Designing a minibinder against a bacterial universal stress protein

An exposed β-strand poses a particular chemical problem: its backbone offers hydrogen bonds to any partner strand, so selectivity must come from side chains that suit the surrounding nonpolar and charged groups. Our target, a putative universal stress protein from bacteria, presents such a strand beside helices and loops.

Target sequence: MKVLVAVDGSECSSHAVDALLERLWAKGTEFMVLSVNEPIYYEYAVPTSSAYVEQLNEARLEFKNYLSKLVIGVAGKIKEKLGIDAETRVAEGSIAESIVDEAESWNADLIVMGSHGRKGLQKFILGSVAEKVATHAPCSVEIVKTKQHETK

Starting binder, 73 residues: QLYSKRVYIILDYKKLSDGTLYVLAYVYDPDDDDDDNDYYTILVFKPDEIVEIYPKYKDEDEAEKEFEAILLQ

Backbone model:
Amino acid sequence: MKVLVAVDGSECSSHAVDALLERLWAKGTEFMVLSVNEPIYYEYAVPTSSAYVEQLNEARLEFKNYLSKLVIGVAGKIKEKLGIDAETRVAEGSIAESIVDEAESWNADLIVMGSHGRKGLQKFILGSVAEKVATHAPCSVEIVKTKQHETK
Amino acid sequence: QLYSKRVYIILDYKKLSDGTLYVLAYVYDPDDDDDDNDYYTILVFKPDEIVEIYPKYKDEDEAEKEFEAILLQ
């Protein structure tokens, strides 16, 4: 079984990892930990100085380095708790599309991710990324909804 | 399994002292817009890899009551 774990460093994605680590998985299960470095968007109507562009590019590289450490850290937790050497990847592009594309190219059987959900008037409200992945994924999706924190 | 995909929204989970993990979930087919086929369930993951699935519930409150009753045992 091939499980793709999408993380972004948010509390929602951390809860998804925690739930994943509480479970026993079938022998031979493989994991990939994926994060996505989304492009910085410029306002089309506003001229941008070369110094400003350099600052944005530097910030994007720092964020990519952050995401690289993030996926390695999650893979370390999987190794510690489950004894499995997970693959790690930081993709570039639109978050939901990159998750779906990676699930297709890697032949994932399951995507595990967090939700940015807020309670809705009807059912559970998913964040826009989670909703797009659930709709377009080539496989089953587990979305771990953020629970309200207990005060202790 | 069977090429049919499902979306599982994990609402709550608890691991008991014996290592059994109980998972409260809402389950739906993303390709079916009829929410009459949606349901709540409880997935049970035991330390010996036995997976058990509780009955389907249409009512969230009924599924939550069963889940809470498990946690008190």
């Amino acid at each position: 079984m091939k499980v793709l774990v999408a993380v972004d460093g948010s509390e929602c994605s951390s809860h998804a990892v925690d739930a994943l680590l509480e479970r026993l998985w079938a022998k031979g299960t493989e994991f990939m930990v994926l994060s996505v470095n989304e492009p910085i968007y410029y306002e089309y109507a506003v001229p941008t100085s070369s110094a400003y562009v350099e600052q944005l590019n530097e910030a994007r590289l720092e964020f990519k380095n952050y995401l690289s450490k993030l996926v390695i850290g999650v893979a370390g937790k999987i190794k510690e708790k489950l004894g499995i050497d997970a693959e790690t990847r930081v993709a570039e592009g639109s978050i939901a599309e990159s998750i779906v594309d990676e699930a297709e190219s890697w032949n994932a059987d399951l995507i595990v991710m967090g939700s940015h959900g807020r309670k809705g008037l009807q059912k559970f409200i998913l964040g826009s990324v989670a909703e797009k992945v659930a709709t377009h994924a080539p496989c089953s999706v587990e979305i771990v909804k953020t629970k309200q924190h207990e005060t202790k | 399994q069977l090429y049919s995909k499902r979306v599982y929204i994990i609402l709550d989970y608890k691991k008991l002292s014996d290592g059994t993990l109980y998972v409260l979930a809402y389950v739906y087919d993303p390709d079916d817009d009829d929410d009459d086929n949606d349901y709540y369930t409880i997935l049970v993951f035991k330390p010996d890899e036995i997976v058990e699935i509780y009955p389907k519930y249409k009512d969230e409150d009924e599924a939550e009551k069963e889940f809470e009753a498990i946690l008190l045992q």

All structures and binding changes here are computed, and none has been checked by experiment.

Initially, binder Arg6, Tyr8 and Ile10 pair through their backbones with target Val141, Ile143 and Lys145, while binder Tyr13, Lys15 and Leu21 gather around target Glu22. Each candidate alters the incumbent, the best design so far. Substituted residues always belong to the binder, and the partners they contact to the target.

1. Predicted affinity following isoleucine 10 to methionine, leucine 21 to phenylalanine and aspartate 35 to glycine turns out lower. Met10 preserves the strand pairing but packs against Glu142 instead of Ile143. Phe21 keeps the same partners, and Gly35 loses only a glancing contact with Lys123. These small shifts do not clearly explain the decline.

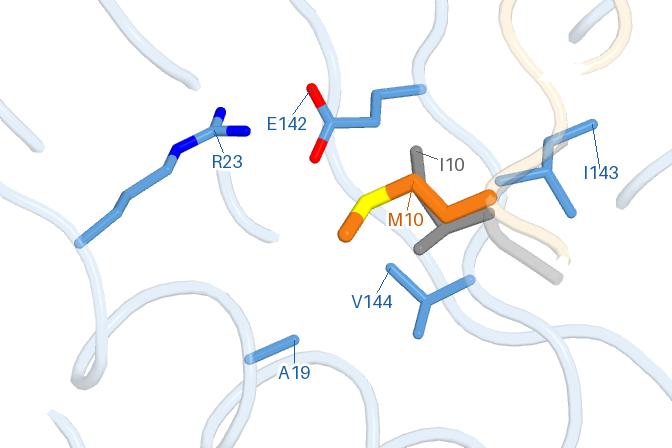
Isoleucine 10 to methionine near target Glu142, Ile143 and Val144, with the old side chain gray, the new one orange and target residues blue. The close-ups each come from a single predicted structure, whose polar contacts are dashed; the description keeps to bonds found in a majority of the models.

2. Introduced together, arginine 6 to glutamine, tyrosine 13 to tryptophan and proline 30 to glutamate are a large setback for predicted binding. No reliable complex emerges. Tryptophan may be too bulky where Tyr13 rests on Ala19 and Glu22, but the other changes could equally be responsible.

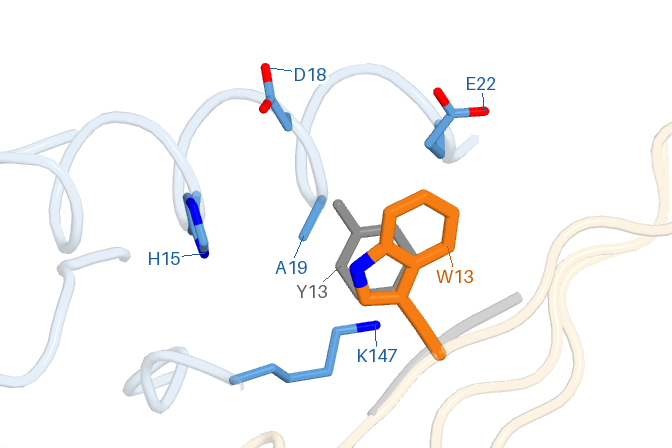
Tyrosine 13 to tryptophan, overlaid on the incumbent's pose, near target Ala19 and Glu22.

3. Modelling lysine 14 to tyrosine, tyrosine 26 to phenylalanine and isoleucine 53 to glutamate gives improved binding. Phe26 loses its contacts with Lys123, including a hydrogen bond, but stays against Phe124, a suitable partner for a nonpolar ring. Positions 14 and 53 make no lasting contact, while binder Ile9 gains packing against Lys145. The source of the gain is unclear. All three substitutions carry forward.

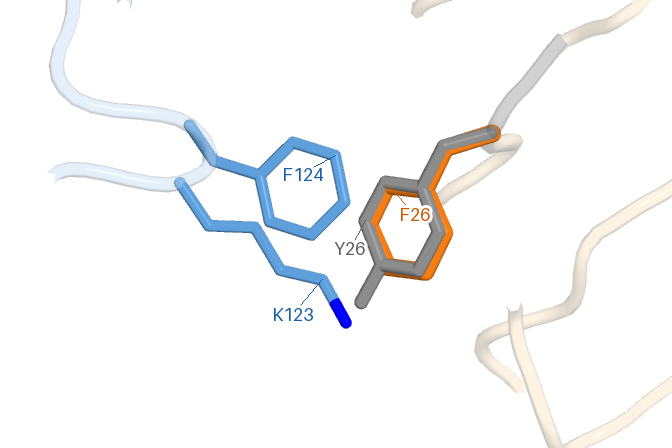
Tyrosine 26 to phenylalanine beside target Lys123 and Phe124.

4. Computed affinity falls after proline 30 to leucine, phenylalanine 45 to tryptophan and glutamate 60 to aspartate. Leu30 now packs against Ala134, Trp45 still lies on Arg23, and the salt bridge from position 60 moves from Lys123 to Lys119. Added packing may not compensate for losing proline's rigidity in a loop.

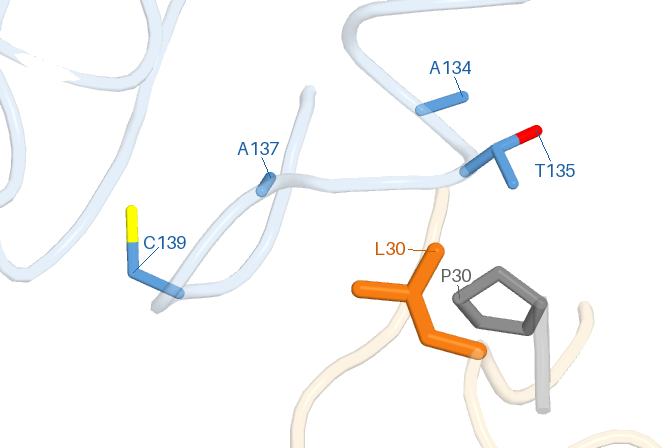
Proline 30 to leucine near target Ala134 and Thr135.

5. In this binder, tyrosine 8 to leucine, tyrosine 13 to lysine and lysine 15 to tyrosine are predicted to be a severe setback. The binder has no dependable placement. Two rings that packed against Glu142, Ala19 and Glu22 disappear, as does the charge that let Lys15 form a salt bridge with Glu22. Any of these losses could matter.

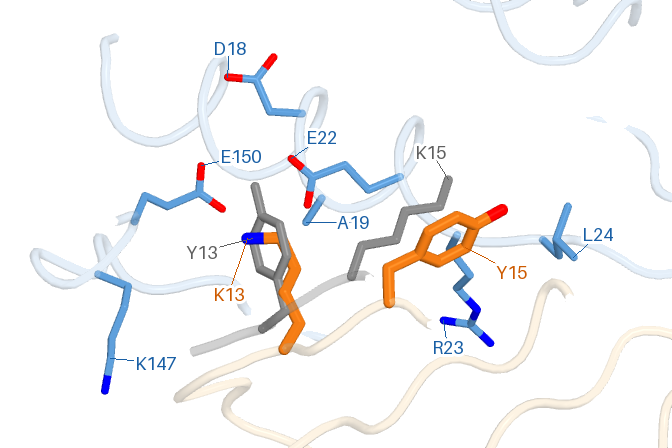
Tyrosine 13 to lysine and lysine 15 to tyrosine near target Ala19 and Glu22.

6. For tyrosine 13 to leucine, leucine 21 to valine and glutamate 64 to tyrosine, the model reports impaired binding. Leu13 retains Ala19 and Glu22, but the shorter Val21 reaches only Arg23, and Tyr64 stays clear of the target. Smaller side chains probably cover this patch less well, even though binder Glu49 gains contacts with Lys27.

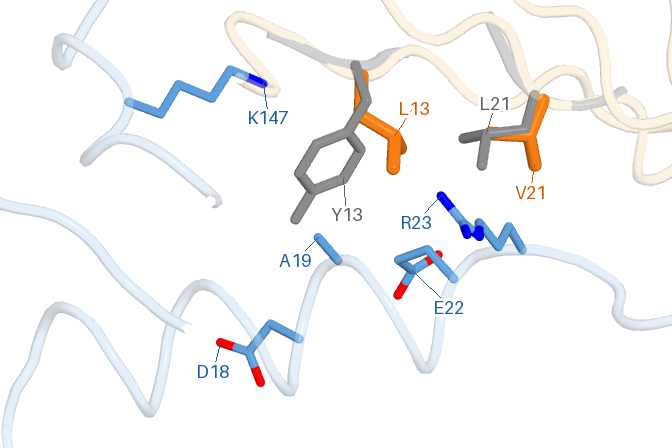
Tyrosine 13 to leucine and leucine 21 to valine near target Ala19, Glu22 and Arg23.

7. Expected affinity following valine 7, leucine 24 and phenylalanine 26 each to tyrosine is far lower. The complex cannot be modelled with confidence. The starting design tolerates Tyr26, so suspicion falls on the other two: a large ring may not fit where Val7 meets Ala134, and binder position 24, which had no stable target contact, may matter for folding.

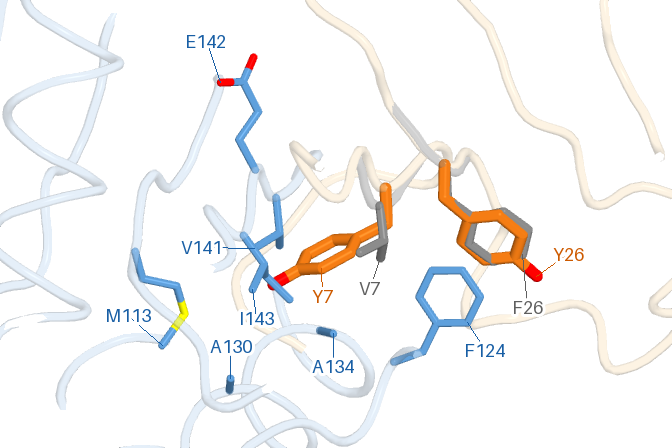
Valine 7 and phenylalanine 26 to tyrosine, overlaid on the incumbent's pose, near target Phe124 and Ala134.

8. Together, serine 17 to aspartate, phenylalanine 45 to glutamine and leucine 72 to alanine are an improvement for modelled binding. Phe45 lay against Arg23, whereas Gln45 packs on target Leu24 and hydrogen-bonds to its backbone, a natural use for an amide. Asp17 and Ala72 form no persistent contacts, but binder Asp12 gains packing and hydrogen bonds with His149. The credit cannot be divided, and all three enter the incumbent.

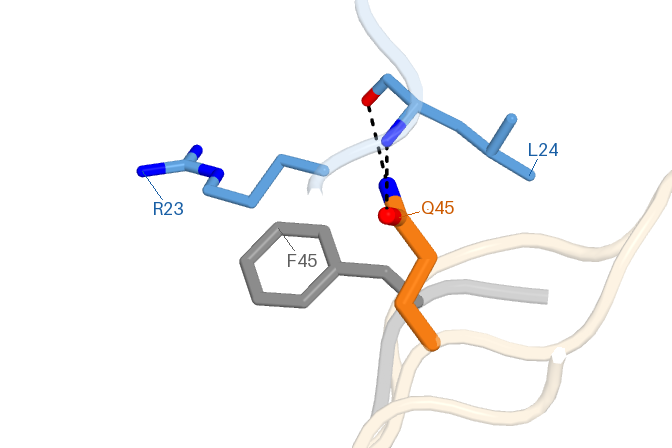
Phenylalanine 45 to glutamine beside target Arg23 and Leu24.

9. The prediction for lysine 5 to arginine, glutamate 49 to glycine and alanine 69 to lysine is improved binding. Lys5 hydrogen-bonded to the backbone of Ala137; Arg5 also reaches those of Ala134 and Thr135. Its several donors plausibly suit the carbonyls at this helix end. Gly49 only grazes target Leu24, and Lys69 has no regular partner. Binder Lys15 gains a backbone hydrogen bond to Gln148, while Tyr13 leaves Glu22. This set is also kept.

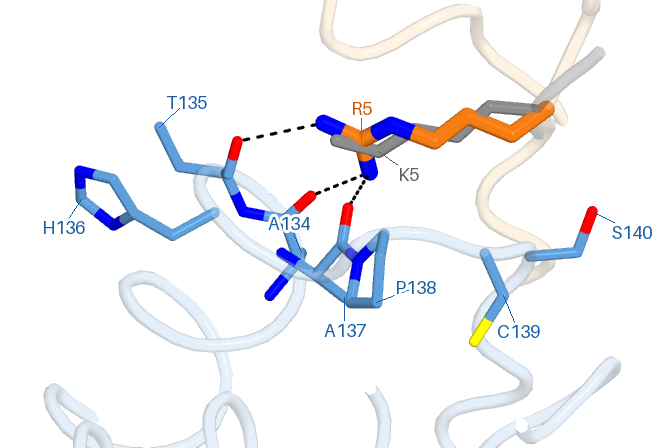
Lysine 5 to arginine near target Ala134, Thr135 and Ala137.

10. Predicted affinity following isoleucine 9 to glutamine, leucine 21 to tyrosine and proline 30 to glutamate drops sharply. No trustworthy pose is found. Ile9 had packed against Leu126 and Lys145, a setting that may disfavor a polar amide. Glu30 also appeared in candidate 2, making it another suspect, and Tyr21 could crowd Glu22 and Arg23.

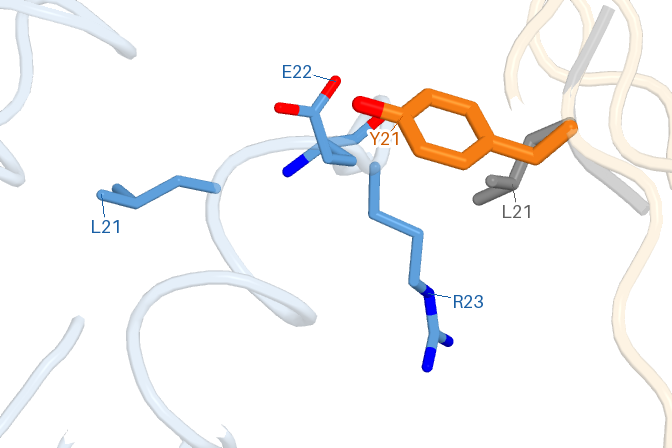
Leucine 21 to tyrosine, overlaid on the incumbent's pose, near target Glu22 and Arg23.

11. Isoleucine 10 to leucine, tyrosine 13 to phenylalanine and lysine 46 to tyrosine amount to a computed setback. Leu10 keeps its pairing and adds Glu142, and position 46 still just brushes target Leu24. In the incumbent, Tyr13 packs on Ala19, Lys147 and Gln148 and hydrogen-bonds to the backbones of Gln148 and His149; Phe13 touches only Ala19 and Val144. Binder Asp12 and Tyr14 also lose packing on His149, suggesting that the hydroxyl helps organize the target's tail.

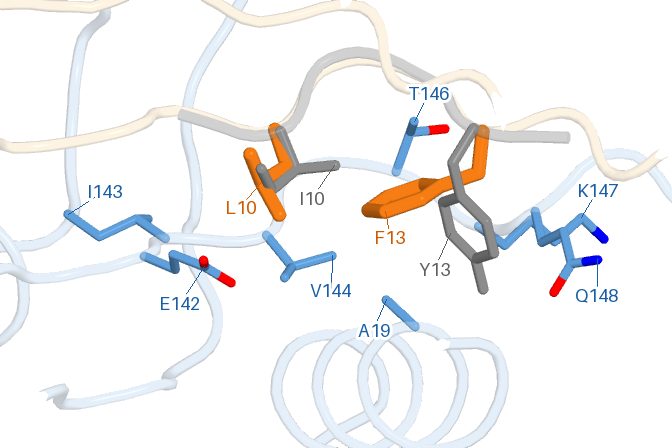
Tyrosine 13 to phenylalanine and isoleucine 10 to leucine near target Ala19, Val144 and Gln148.

12. With tyrosine 8 to histidine, leucine 11 to isoleucine and leucine 21 to glutamate, the model gives greatly impaired binding. His8 preserves the old contacts, and position 11 remains peripheral. Glu21 keeps Arg23 but loses Glu22, perhaps through charge repulsion. Binder Tyr13 also loses its hydrogen bonds to Gln148 and His149.

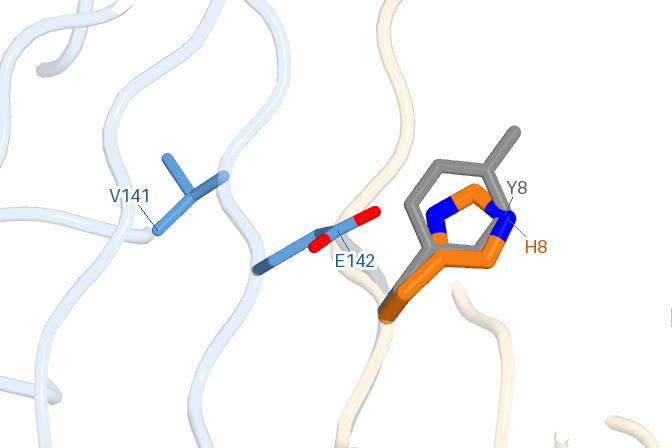
Tyrosine 8 to histidine beside target Val141 and Glu142.

13. Modelled affinity after arginine 6 to phenylalanine, isoleucine 9 to aspartate and leucine 11 to phenylalanine is much lower. The binder's position becomes uncertain. Arg6 bonded through its backbone and Leu11 hardly reached the target, so a charge beside Leu126 is the easiest explanation. This fits candidate 10, though neither isolates position 9.

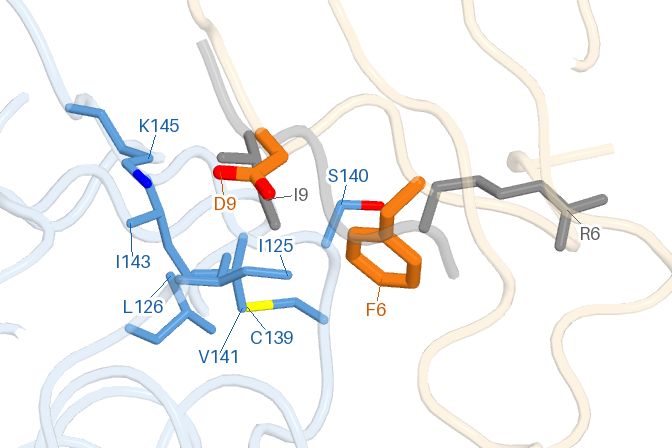
Arginine 6 to phenylalanine and isoleucine 9 to aspartate, overlaid on the incumbent's pose, near target Leu126, Ser140 and Lys145.

14. Introduced here, isoleucine 10 to leucine, tyrosine 14 to phenylalanine and lysine 15 to asparagine set predicted binding back. Leu10 again adds Glu142. Tyr14 had packed on His149 and Thr151, whereas Phe14 only skims the tail. Asn15 hydrogen-bonds to Gln148 but, being short and neutral, gives up the salt bridge and other contacts with Glu22, a likely cost.

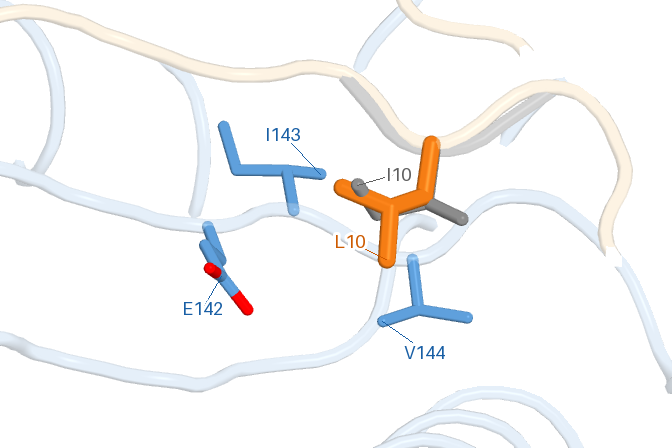
Isoleucine 10 to leucine near target Glu142, Ile143 and Val144.

15. The computed result for tyrosine 14 to lysine, glutamine 45 to phenylalanine and alanine 72 to leucine is heavily impaired binding. All three restore starting residues. Lys14 abandons His149 and Thr151, Phe45 trades the hydrogen bond to target Leu24 for packing on Arg23, and Leu72 loses a faint contact with Lys152. Binder Asp12 also releases His149. Renewed packing on Phe124 by binder Phe26 and Tyr40 apparently cannot compensate.

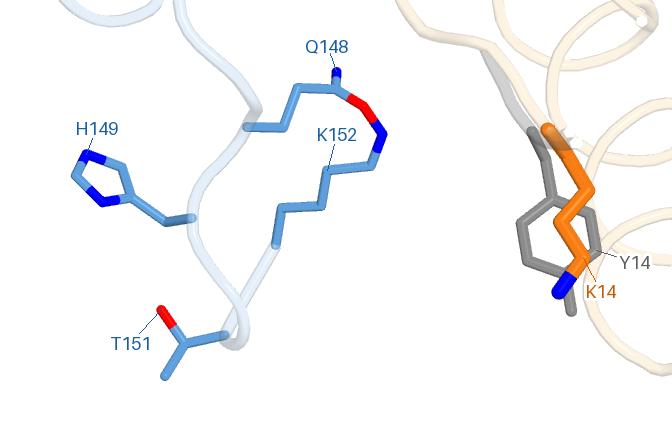
Tyrosine 14 to lysine near target His149 and Thr151.

16. Predicted affinity following leucine 21 to methionine, tyrosine 28 to phenylalanine and glutamine 45 to lysine turns out far lower. Met21 keeps its partners, and Phe28 loses slight contacts with Leu126 and Ala134. Lys45 gains a salt bridge with Glu142 but leaves target Leu24 and sits near the like charge of Arg23, probably a poor exchange. Binder Tyr13 and Lys15 each lose a hydrogen bond to Gln148.

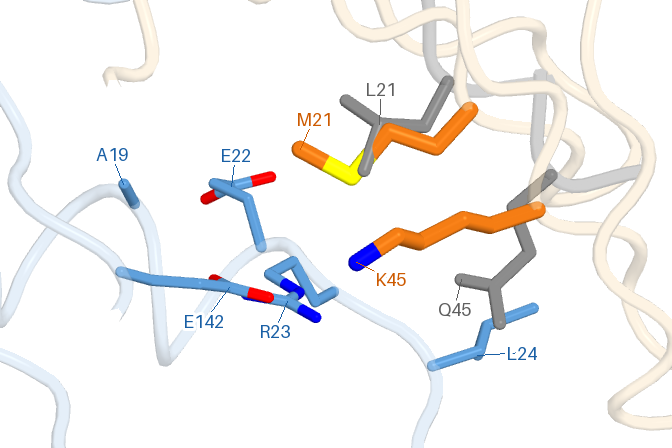
Leucine 21 to methionine and glutamine 45 to lysine near target Glu22, Arg23, Leu24 and Glu142.

The best design is candidate 9, which combines the substitutions of candidates 3, 8 and 9. It has a confidently modelled interface and is predicted to bind far better than the start.

Final binder: QLYSRRVYIILDYYKLDDGTLYVLAFVYDPDDDDDDNDYYTILVQKPDGIVEEYPKYKDEDEAEKEFEKILAQ

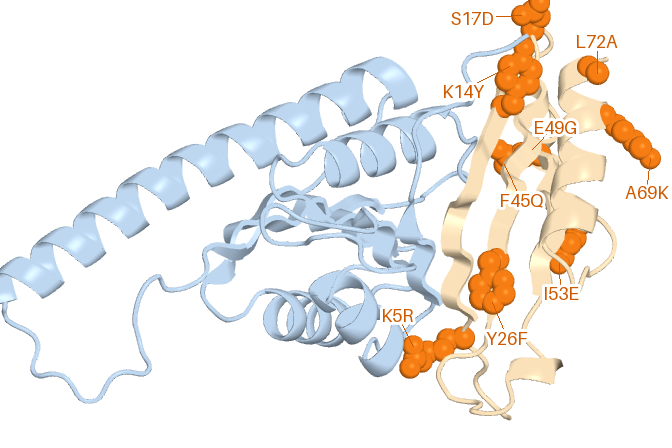
The final complex, with the target pale blue, the binder pale orange and side chains that differ from the start as orange spheres.

What does this target want? Because substitutions came in threes, individual preferences remain inferences. The predictions favor a strand paired through binder positions 6, 8 and 10, with a small nonpolar residue at 7, tyrosine at 8 and isoleucines at 9 and 10. At one end, arginine at 5 supplies donors for the target backbone around Ala134. At the other, binder Asp12, Tyr13 and Tyr14 hold the target's tail around His149. Position 15 suits a long cation facing target Glu22, position 21 leucine, and position 45 a neutral amide reaching target Leu24. The predictions argue against bulk at binder position 7, polarity at 9, acid at 21, positive charge at 45, and replacing Tyr13 or Pro30.